Mutating a minibinder against the ribonuclease P protein component

The target is the ribonuclease P protein component from Carboxydothermus hydrogenoformans.

Target sequence: MNKCRFLSKNEEYRNIYQNGRSIASRYFVVYYLKNEDEKKLPSFGISVSKKIGKAVVRNRLRRRLKEALKRLCFEFLPGYDYVIIPRLSFKNDEFSVILEQLLYIIKLMKRSIDNA

Starting binder sequence: QEELARRAAEFLDAFDQFLEQREEGVFELTESERKFFGNSFTQLADLKKQGVDLSNIPGAIDFDFDQ

The two are predicted to dock like this:
């Protein structure tokens, strides 16, 4: 299952921030930018504020987010690059909660894209 | 350089507080909101790449990239 990819370069994040669209929920902000190949699998970046907690807390959240994004790769639209940003209010890093809240914002992001 | 990083982090904190005030479920950010928030992320990333120490700035970001 080497389907989805994680962003590894600052330029990739910068491009999404500057040229993409963004949707916010209670627990996440998601930036998304359509890339040139509509069939390309999703690519993901993660940005975690240091205000979320101490390094161990942030690293654990990042690891669980990465696992959740890998499992939900099929739920995201192909041909888009994404940056996932947990909001400061989201301190619960239980895996089931992360999956549930990501699915919620994915669904509404898809509706926003369809209505554009 | 550290002052620029601190200000960018303050913008992200203020923006998160702004989002909190909007109580509603899911909403799309306006272009101005998206760019303002995104520019702050970009500025912090650039300063980190330039060697600025962000460790003492609470609103700074743990970037998930090598460069």
């Amino acid at each position: 299952m080497n389907k989805c990819r994680f962003l590894s370069k600052n330029e990739e994040y910068r491009n999404i921030y500057q040229n993409g669209r963004s949707i916010a929920s209670r627990y996440f902000v998601v930036y998304y930018l359509k890339n040139e190949d509509e069939k390309k699998l999703p690519s993901f970046g993660i940005s975690v504020s240091k205000k979320i907690g101490k390094a161990v807390v942030r690293n654990r959240l990042r690891r669980r987010l990465k696992e959740a994004l890998k499992r939900l790769c099929f739920e995201f639209l192909p041909g888009y690059d994404y940056v996932i940003i947990p909001r400061l209010s989201f301190k619960n890093d239980e895996f089931s909660v992360i999956l549930e809240q990501l699915l919620y914002i994915i669904k509404l992001m898809k509706r926003s894209i369809d209505n554009a | 350089q550290e002052e620029l990083a601190r200000r960018a982090a303050e913008f992200l904190d203020a923006f998160d507080q702004f989002l909190e005030q909007r109580e509603e479920g899911v909403f799309e950010l306006t272009e101005s909101e998206r760019k303002f928030f995104g520019n702050s992320f970009t500025q912090l990333a650039d300063l980190k790449k330039q060697g600025v120490d962000l460790s003492n700035i609470p609103g700074a970001i743990d970037f998930d990239f090598d460069q």

All structures and binding effects here are computed predictions, not measurements.

The first variant is T42I+F65I. In the starting design, our initial baseline, binder Thr42 rests against target Arg14, and binder Phe65 lies across target Ser8, Lys9, Asn10 and Tyr13. When the pair is introduced, predicted binding declines. No reliable pose emerges. Isoleucine may cover the ring's patch poorly, but the two mutations can't be separated, and both are dropped.

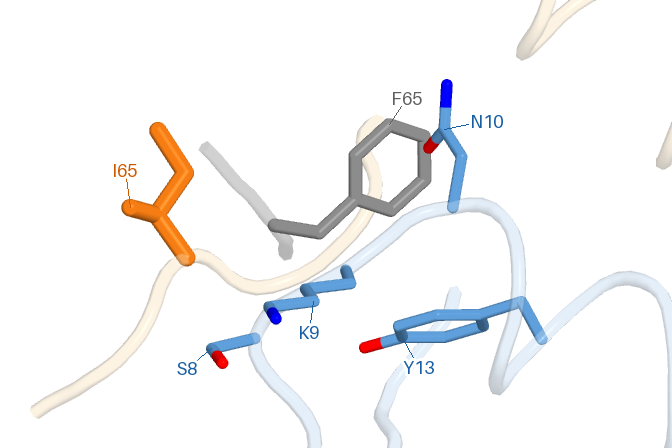
F65I beside target Ser8, Lys9, Asn10 and Tyr13, with the old side chain gray, the new one orange and target residues blue. Only one of the repeated predictions is pictured each time, with dashes for its possible hydrogen bonds; the discussion ignores those that don't recur across predictions.

Next is F27I+R34H+I61K. Binder Phe27 pairs its backbone with target Ala24, Arg34 in the binder's second helix hydrogen-bonds to the target backbone at Tyr17, Gln18 and Gly20, and binder Ile61 lines target strand residues Ser47 to Ser49. With these mutations, the modelled hold on the target loosens. The binder can't be placed confidently, perhaps because histidine lacks arginine's reach and lysine adds positive charge near a basic surface.

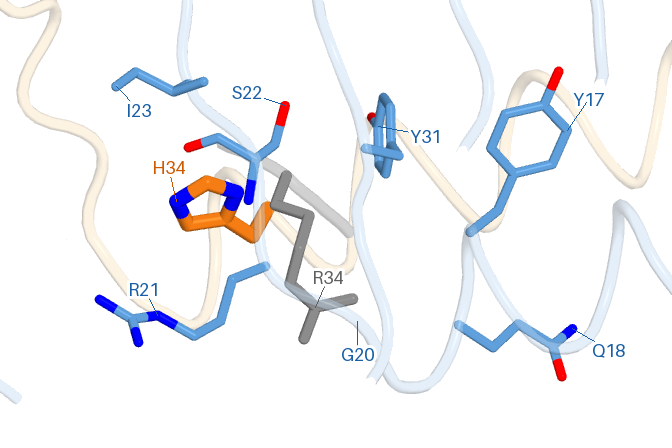
R34H laid onto the earlier pose, with target residues including Tyr17, Gln18, Gly20 and Tyr31.

G59D+A60S+F65L alters the loops flanking the binder's strand. Gly59 grazes target Ser49 and Lys51, Ala60 pairs its backbone with target Lys50, and Phe65 covers the patch around target Tyr13. Taken as a set, the mutations appear binding-neutral in the prediction, so the baseline stays. The pose shifts and none of the new residues keeps a stable contact, though new backbone hydrogen bonds to target Arg87 may compensate.

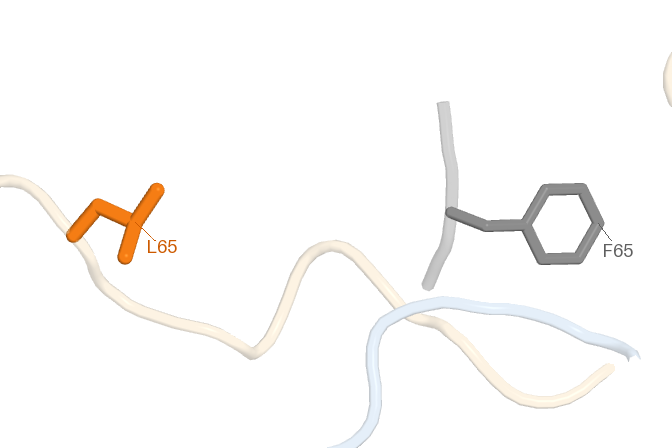
F65L with the old binder laid onto the new pose, where no target residue is near enough to draw.

In D16Y+V26D+D62E, the binder gives up Asp16, a first-helix residue salt-bridged to target Arg87; Val26, a loop residue nestled against target Ile23, Ser25, Tyr104 and Leu108; and Asp62, which bonds to target Val48 and Arg58. Carrying these mutations, it is predicted to attach about as firmly, and they are not kept. In a shifted pose, Tyr16 hydrogen-bonds to target Ser47 and Asp26 to target Ser112, while Glu62 bridges target Arg58 and Arg62. These gains plausibly balance the losses.

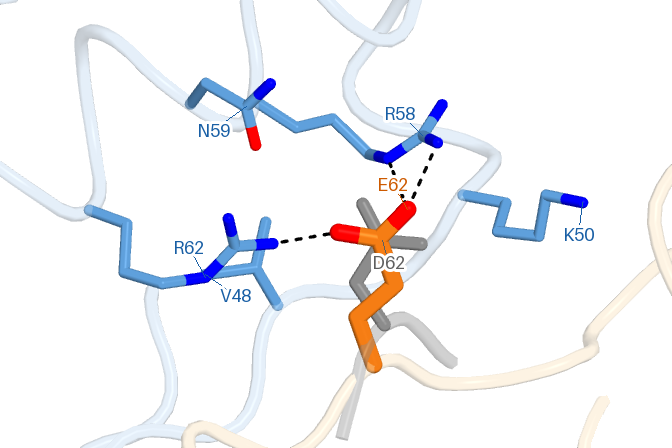
D62E with target Val48, Lys50, Arg58, Asn59 and Arg62.

L54A+D62Y+Q67K replaces binder Asp62 again, along with loop residues Leu54, which brushes target Lys50, and Gln67, which brushes target Ser8 and Asn10. Relative to the baseline, this is predicted to be detrimental to binding. There is no trustworthy pose, but losing the acid opposite target Arg58 while adding a lysine probably suits this basic protein poorly.

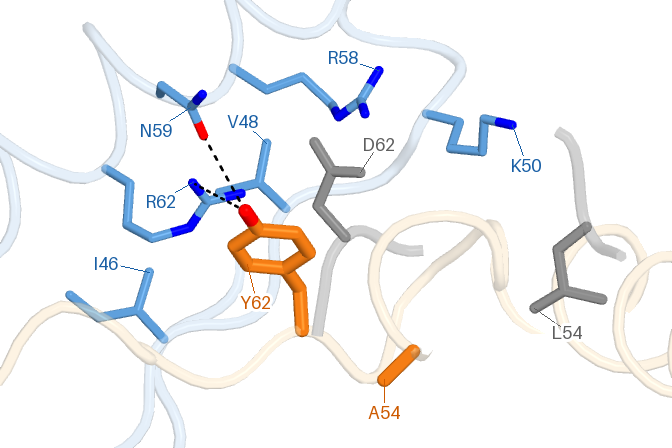
D62Y and L54A, with target residues including Val48, Lys50, Arg58 and Arg62.

E28L+F41L changes binder Glu28, which bridges to target Arg21 and hydrogen-bonds to target Ser112, and binder Phe41, which touches target Tyr17, Ser47 and Ile85. When both go in, predicted binding holds steady, and the baseline stays. Leu28 lies against target Ile23 and Ser112, and Leu41 keeps only target Tyr17. Nonpolar contact may stand in for the salt bridge, and the ring at 41 seems dispensable.

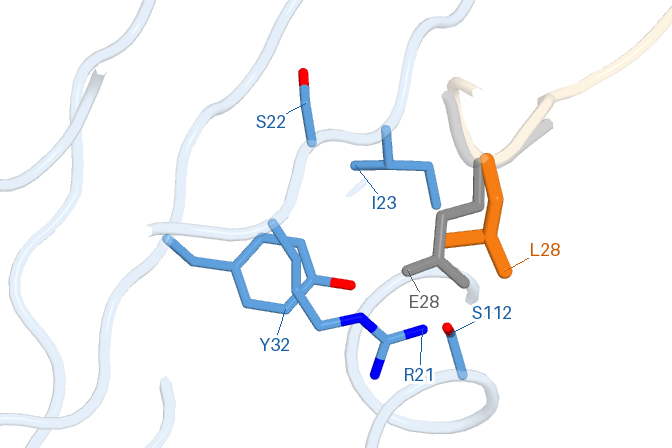
E28L with target Arg21, Ser22, Ile23, Tyr32 and Ser112.

E20K+Q67I reverses the charge of binder Glu20, a salt-bridge partner of target Arg87, and replaces the binder's lightly engaged terminal Gln67. With this pair, the computed hold is essentially unchanged, and neither is adopted. Lys20 only skims target Arg87 and Ile67 makes no lasting contact, which suggests that this salt bridge contributes little.

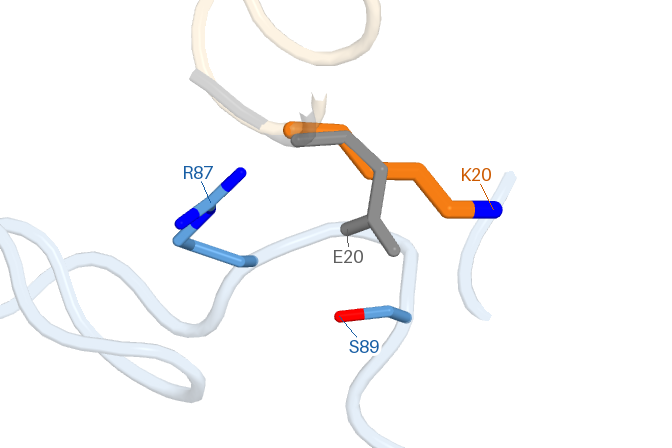
E20K with target Arg87 and Ser89.

F37S+P58Q+D66Q spans the binder: Phe37 in the second helix sits on target Val29 and Tyr31, Pro58 leans on target Lys51, and Asp66 pairs its backbone with target Ser8. Together, the mutations appear to disfavor binding in the model. No dependable pose results. Serine may be too small and polar for the hydrophobic patch, though the loop mutations could also matter.

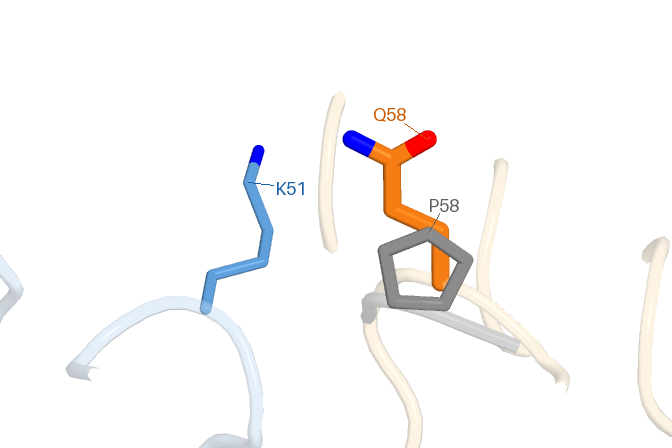
P58Q with target Lys51.

F37R+T42I replaces the same binder ring, plus Thr42 opposite target Arg14. Carrying both, the binder is expected to attach less firmly. Its placement is again uncertain. A reasonable guess is that a charged arginine is costly to bury over target Val29 and Tyr31.

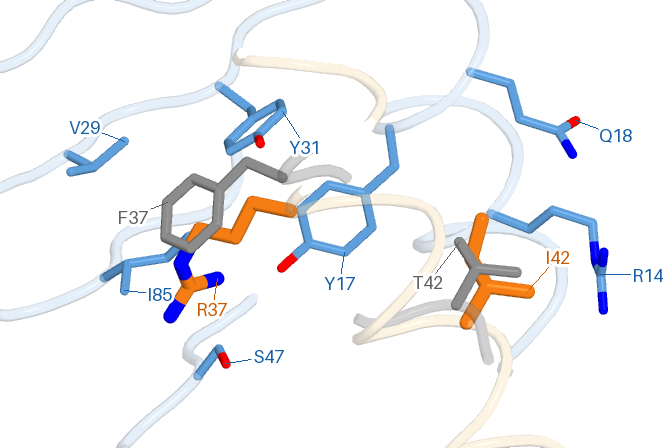
T42I and F37R, with target residues including Arg14, Tyr17, Val29 and Tyr31.

K35H+D66T changes binder Lys35, in slight contact with target Gln18, and Asp66, the backbone partner of target Ser8. With these in place, the binder appears to match the baseline in predicted binding, so they are left behind. The pose moves, His35 hydrogen-bonds to target Gln18, and Thr66 has no consistent partner. New contacts from binder Leu19 to target Val29 and Ile85 may help offset the losses.

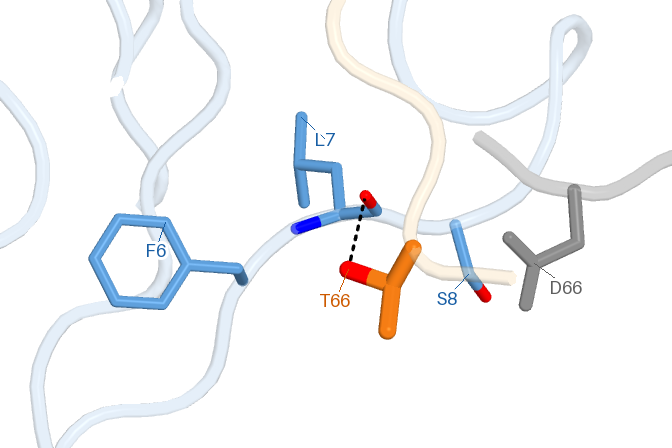
D66T with the old binder laid onto the new pose, beside target Phe6, Leu7 and Ser8.

P58E+D64M replaces binder Pro58, next to target Lys51, and binder Asp64, which contacts target Tyr13 and Arg62 and forms a salt bridge with target Lys66. The prediction makes this pair likely detrimental to binding. Without a credible pose the cause is open, but methionine cannot keep that salt bridge, and removing proline may loosen the loop.

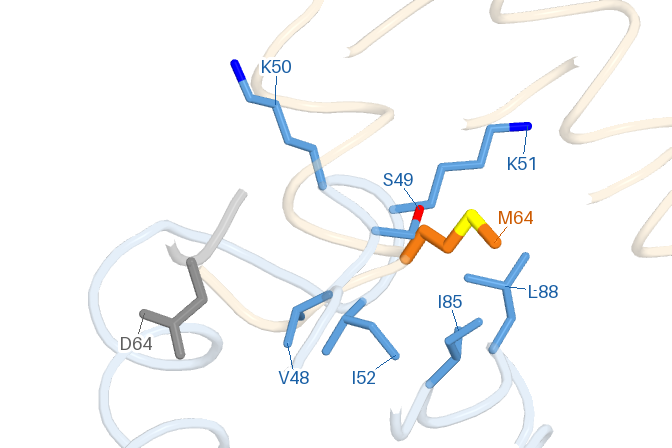
D64M laid onto the earlier pose, with target residues including Val48, Ser49, Lys50 and Lys51.

F37M+A45L stays within the binder's second helix, where Phe37 covers target Val29 and Tyr31 and Ala45 hardly reaches target Asn10. When the pair is introduced, predicted binding improves, and this becomes the baseline. Met37 keeps both of the ring's partners, while Leu45 contacts target Asn10, Tyr13, Arg14 and Tyr17, with a backbone hydrogen bond to that asparagine. Filling space along the target helix is the likeliest explanation, although neither mutation is tested alone.

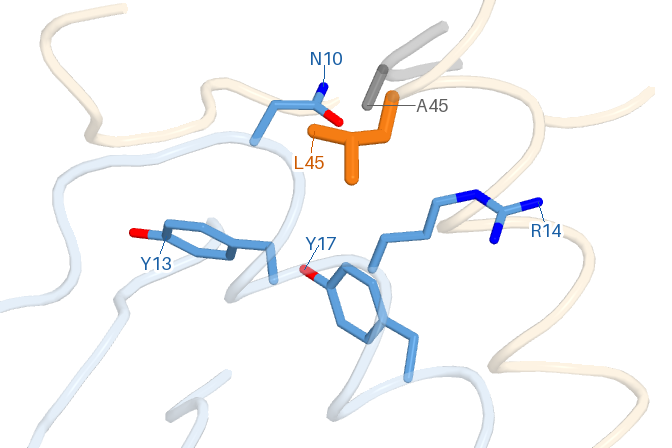
A45L with target Asn10, Tyr13, Arg14 and Tyr17.

L19Y+F65Y puts tyrosines at binder Leu19, now only grazing target Val29 and Arg87, and at Phe65, on the patch around target Tyr13. With them, the predicted hold loosens sharply. Tyr65 keeps the same partners, Tyr19 scarcely meets target Arg87, and binder Met37 loses target Tyr31. Extra bulk at 19 might disturb nearby packing, but the contacts don't explain so large a drop.

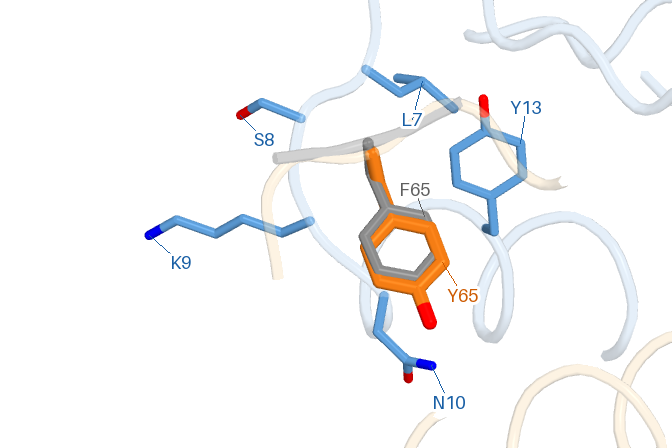
F65Y with target Leu7, Ser8, Lys9, Asn10 and Tyr13.

F41L+T42I changes neighbors in the binder's second helix. Here Phe41 touches target Tyr17 and Ile85, while Thr42 touches target Arg14 and hydrogen-bonds to target Gln18. As a pair, the mutations appear to favor binding in the model, and both join the baseline. Leu41 keeps target Tyr17, Ile42 spreads over target Arg14, Tyr17 and Gln18, and binder Met37 gains target Ile85. With binder Leu45, they may form a continuous nonpolar ridge. T42I also appears in two earlier losing variants, so its companions seem to matter.

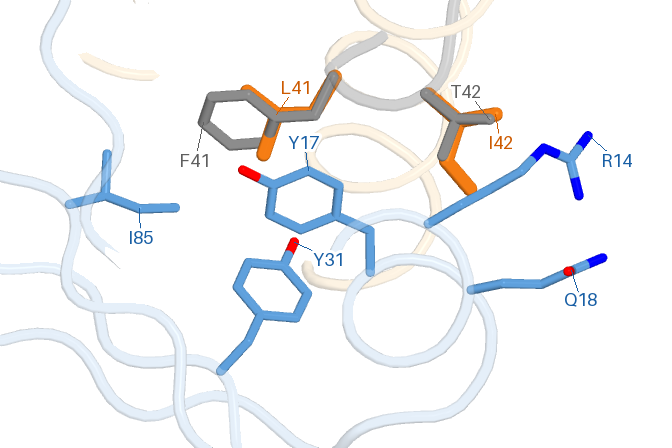
T42I and F41L with target Arg14, Tyr17, Gln18, Tyr31 and Ile85.

E20A+I61Y+F65L replaces binder Glu20, bridged to target Arg87; Ile61, along target Ser47 to Ser49; and Phe65, now on target Ser8, Asn10 and Tyr13. Carrying these, the binder is predicted to attach more firmly, and all three enter the baseline. Ala20 gives up the bridge, Tyr61 keeps the strand contacts and adds target Ile85, and Leu65 meets target Ser8, Lys9 and Tyr13. Binder Phe63 also settles onto target Tyr13 and Ser47. Broader coverage of the target's sheet may explain the gain.

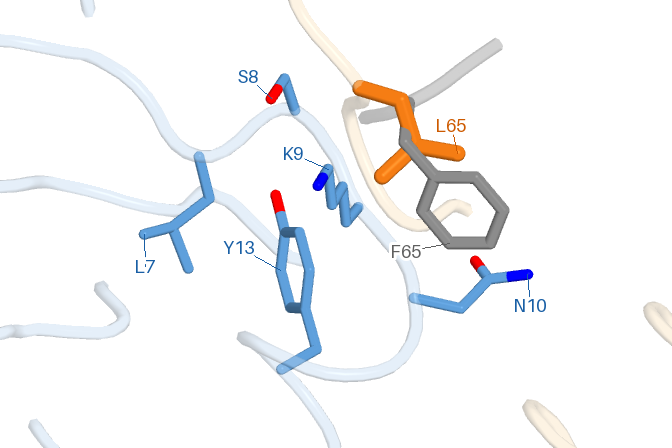
F65L with target Leu7, Ser8, Lys9, Asn10 and Tyr13.

D16W+Y61L removes binder Asp16, which bonds to target Arg87 and the backbone of target Leu88, and binder Tyr61, which extends to target Ile85. With both in place, the binder is predicted to underperform the baseline by a wide margin. Trp16 touches target Val29, Ile85, Arg87 and Leu88 but makes none of the polar bonds, and neither Leu61 nor binder Met37 reaches target Ile85. Added bulk apparently cannot make up for those losses.

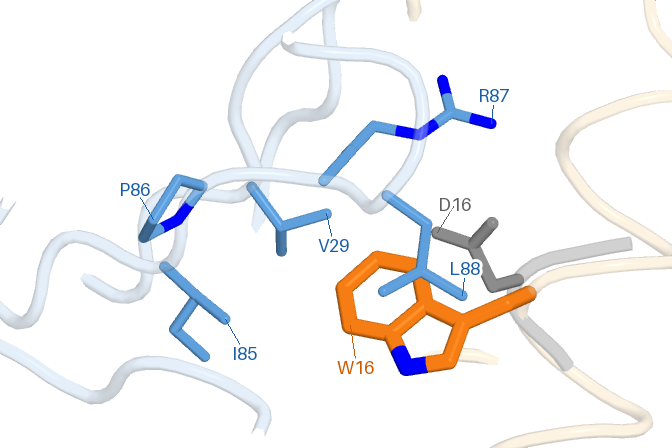
D16W with target Val29, Ile85, Pro86, Arg87 and Leu88.

Y61M+D62E alters the binder's strand, where Tyr61 reaches target Ile85 and Asp62 now bridges target Lys50, Arg58 and Arg62. When these are introduced, computed binding declines. Met61 loses target Ile85, and Glu62 keeps the backbone pairing and both arginine bridges but not the bridge to target Lys50. Either loss could be responsible.

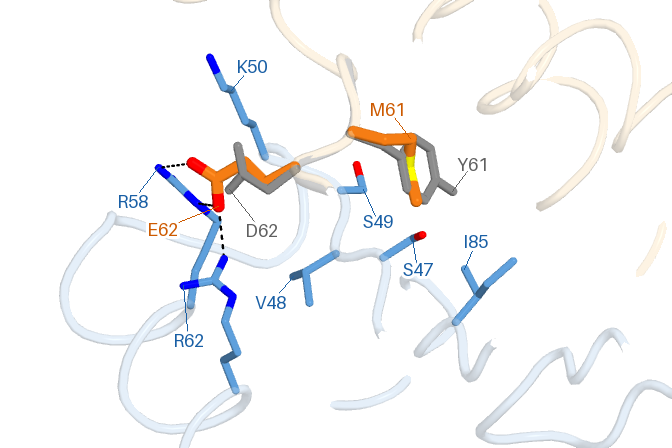
D62E and Y61M, with target residues including Val48, Lys50, Arg58, Arg62 and Ile85.

M37Q+Y61M replaces that tyrosine together with binder Met37, which lies on target Val29, Tyr31 and Ile85. With this pair, the modelled hold loosens. Gln37 hydrogen-bonds to target Tyr31 but leaves the other two partners, and Met61 again misses target Ile85. Thinner nonpolar coverage of the sheet is the probable cost.

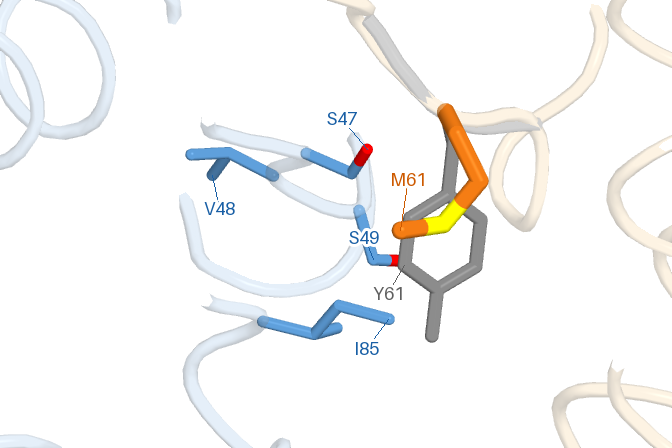
Y61M with target Ser47, Val48, Ser49 and Ile85.

The best design overall carries E20A+F37M+F41L+T42I+A45L+I61Y+F65L. It has a confidently modelled interface and is predicted to bind far better than the start.

Final binder sequence: QEELARRAAEFLDAFDQFLAQREEGVFELTESERKFMGNSLIQLLDLKKQGVDLSNIPGAYDFDLDQ

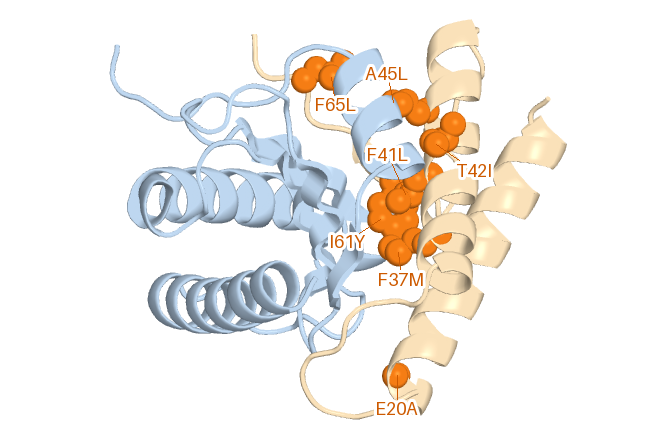
The whole final complex, with the target pale blue, the binder pale orange and side chains that differ from the start as orange spheres.

For this target, the predictions favor a nonpolar center with acids around it, though every mutation is tested in company and individual roles are inferred. On the binder's second helix, they favor aliphatic Leu41, Ile42 and Leu45 against the target helix from Asn10 to Gln18. Over the target's sheet, they favor hydrophobic Met37 and aromatic Tyr61, both reaching target Ile85. Binder Asp16, Asp62 and Asp64 supply negative charge for target Arg87, Lys50, Arg58, Arg62 and Lys66, whereas the acid at binder position 20 seems expendable. The best design also retains Arg34's hydrogen bonds and the backbone pairing at binder positions 27, 29, 60 and 62.

The predictions argue against polar or charged residues at binder position 37, trading Tyr61 for leucine or methionine, and removing the acids at 62 or 64. Be wary of large aromatics at binder positions 16 and 19 too: a variant with Tyr16 holds level in a shifted pose, but those carrying Trp16 or Tyr19 show the steepest predicted losses.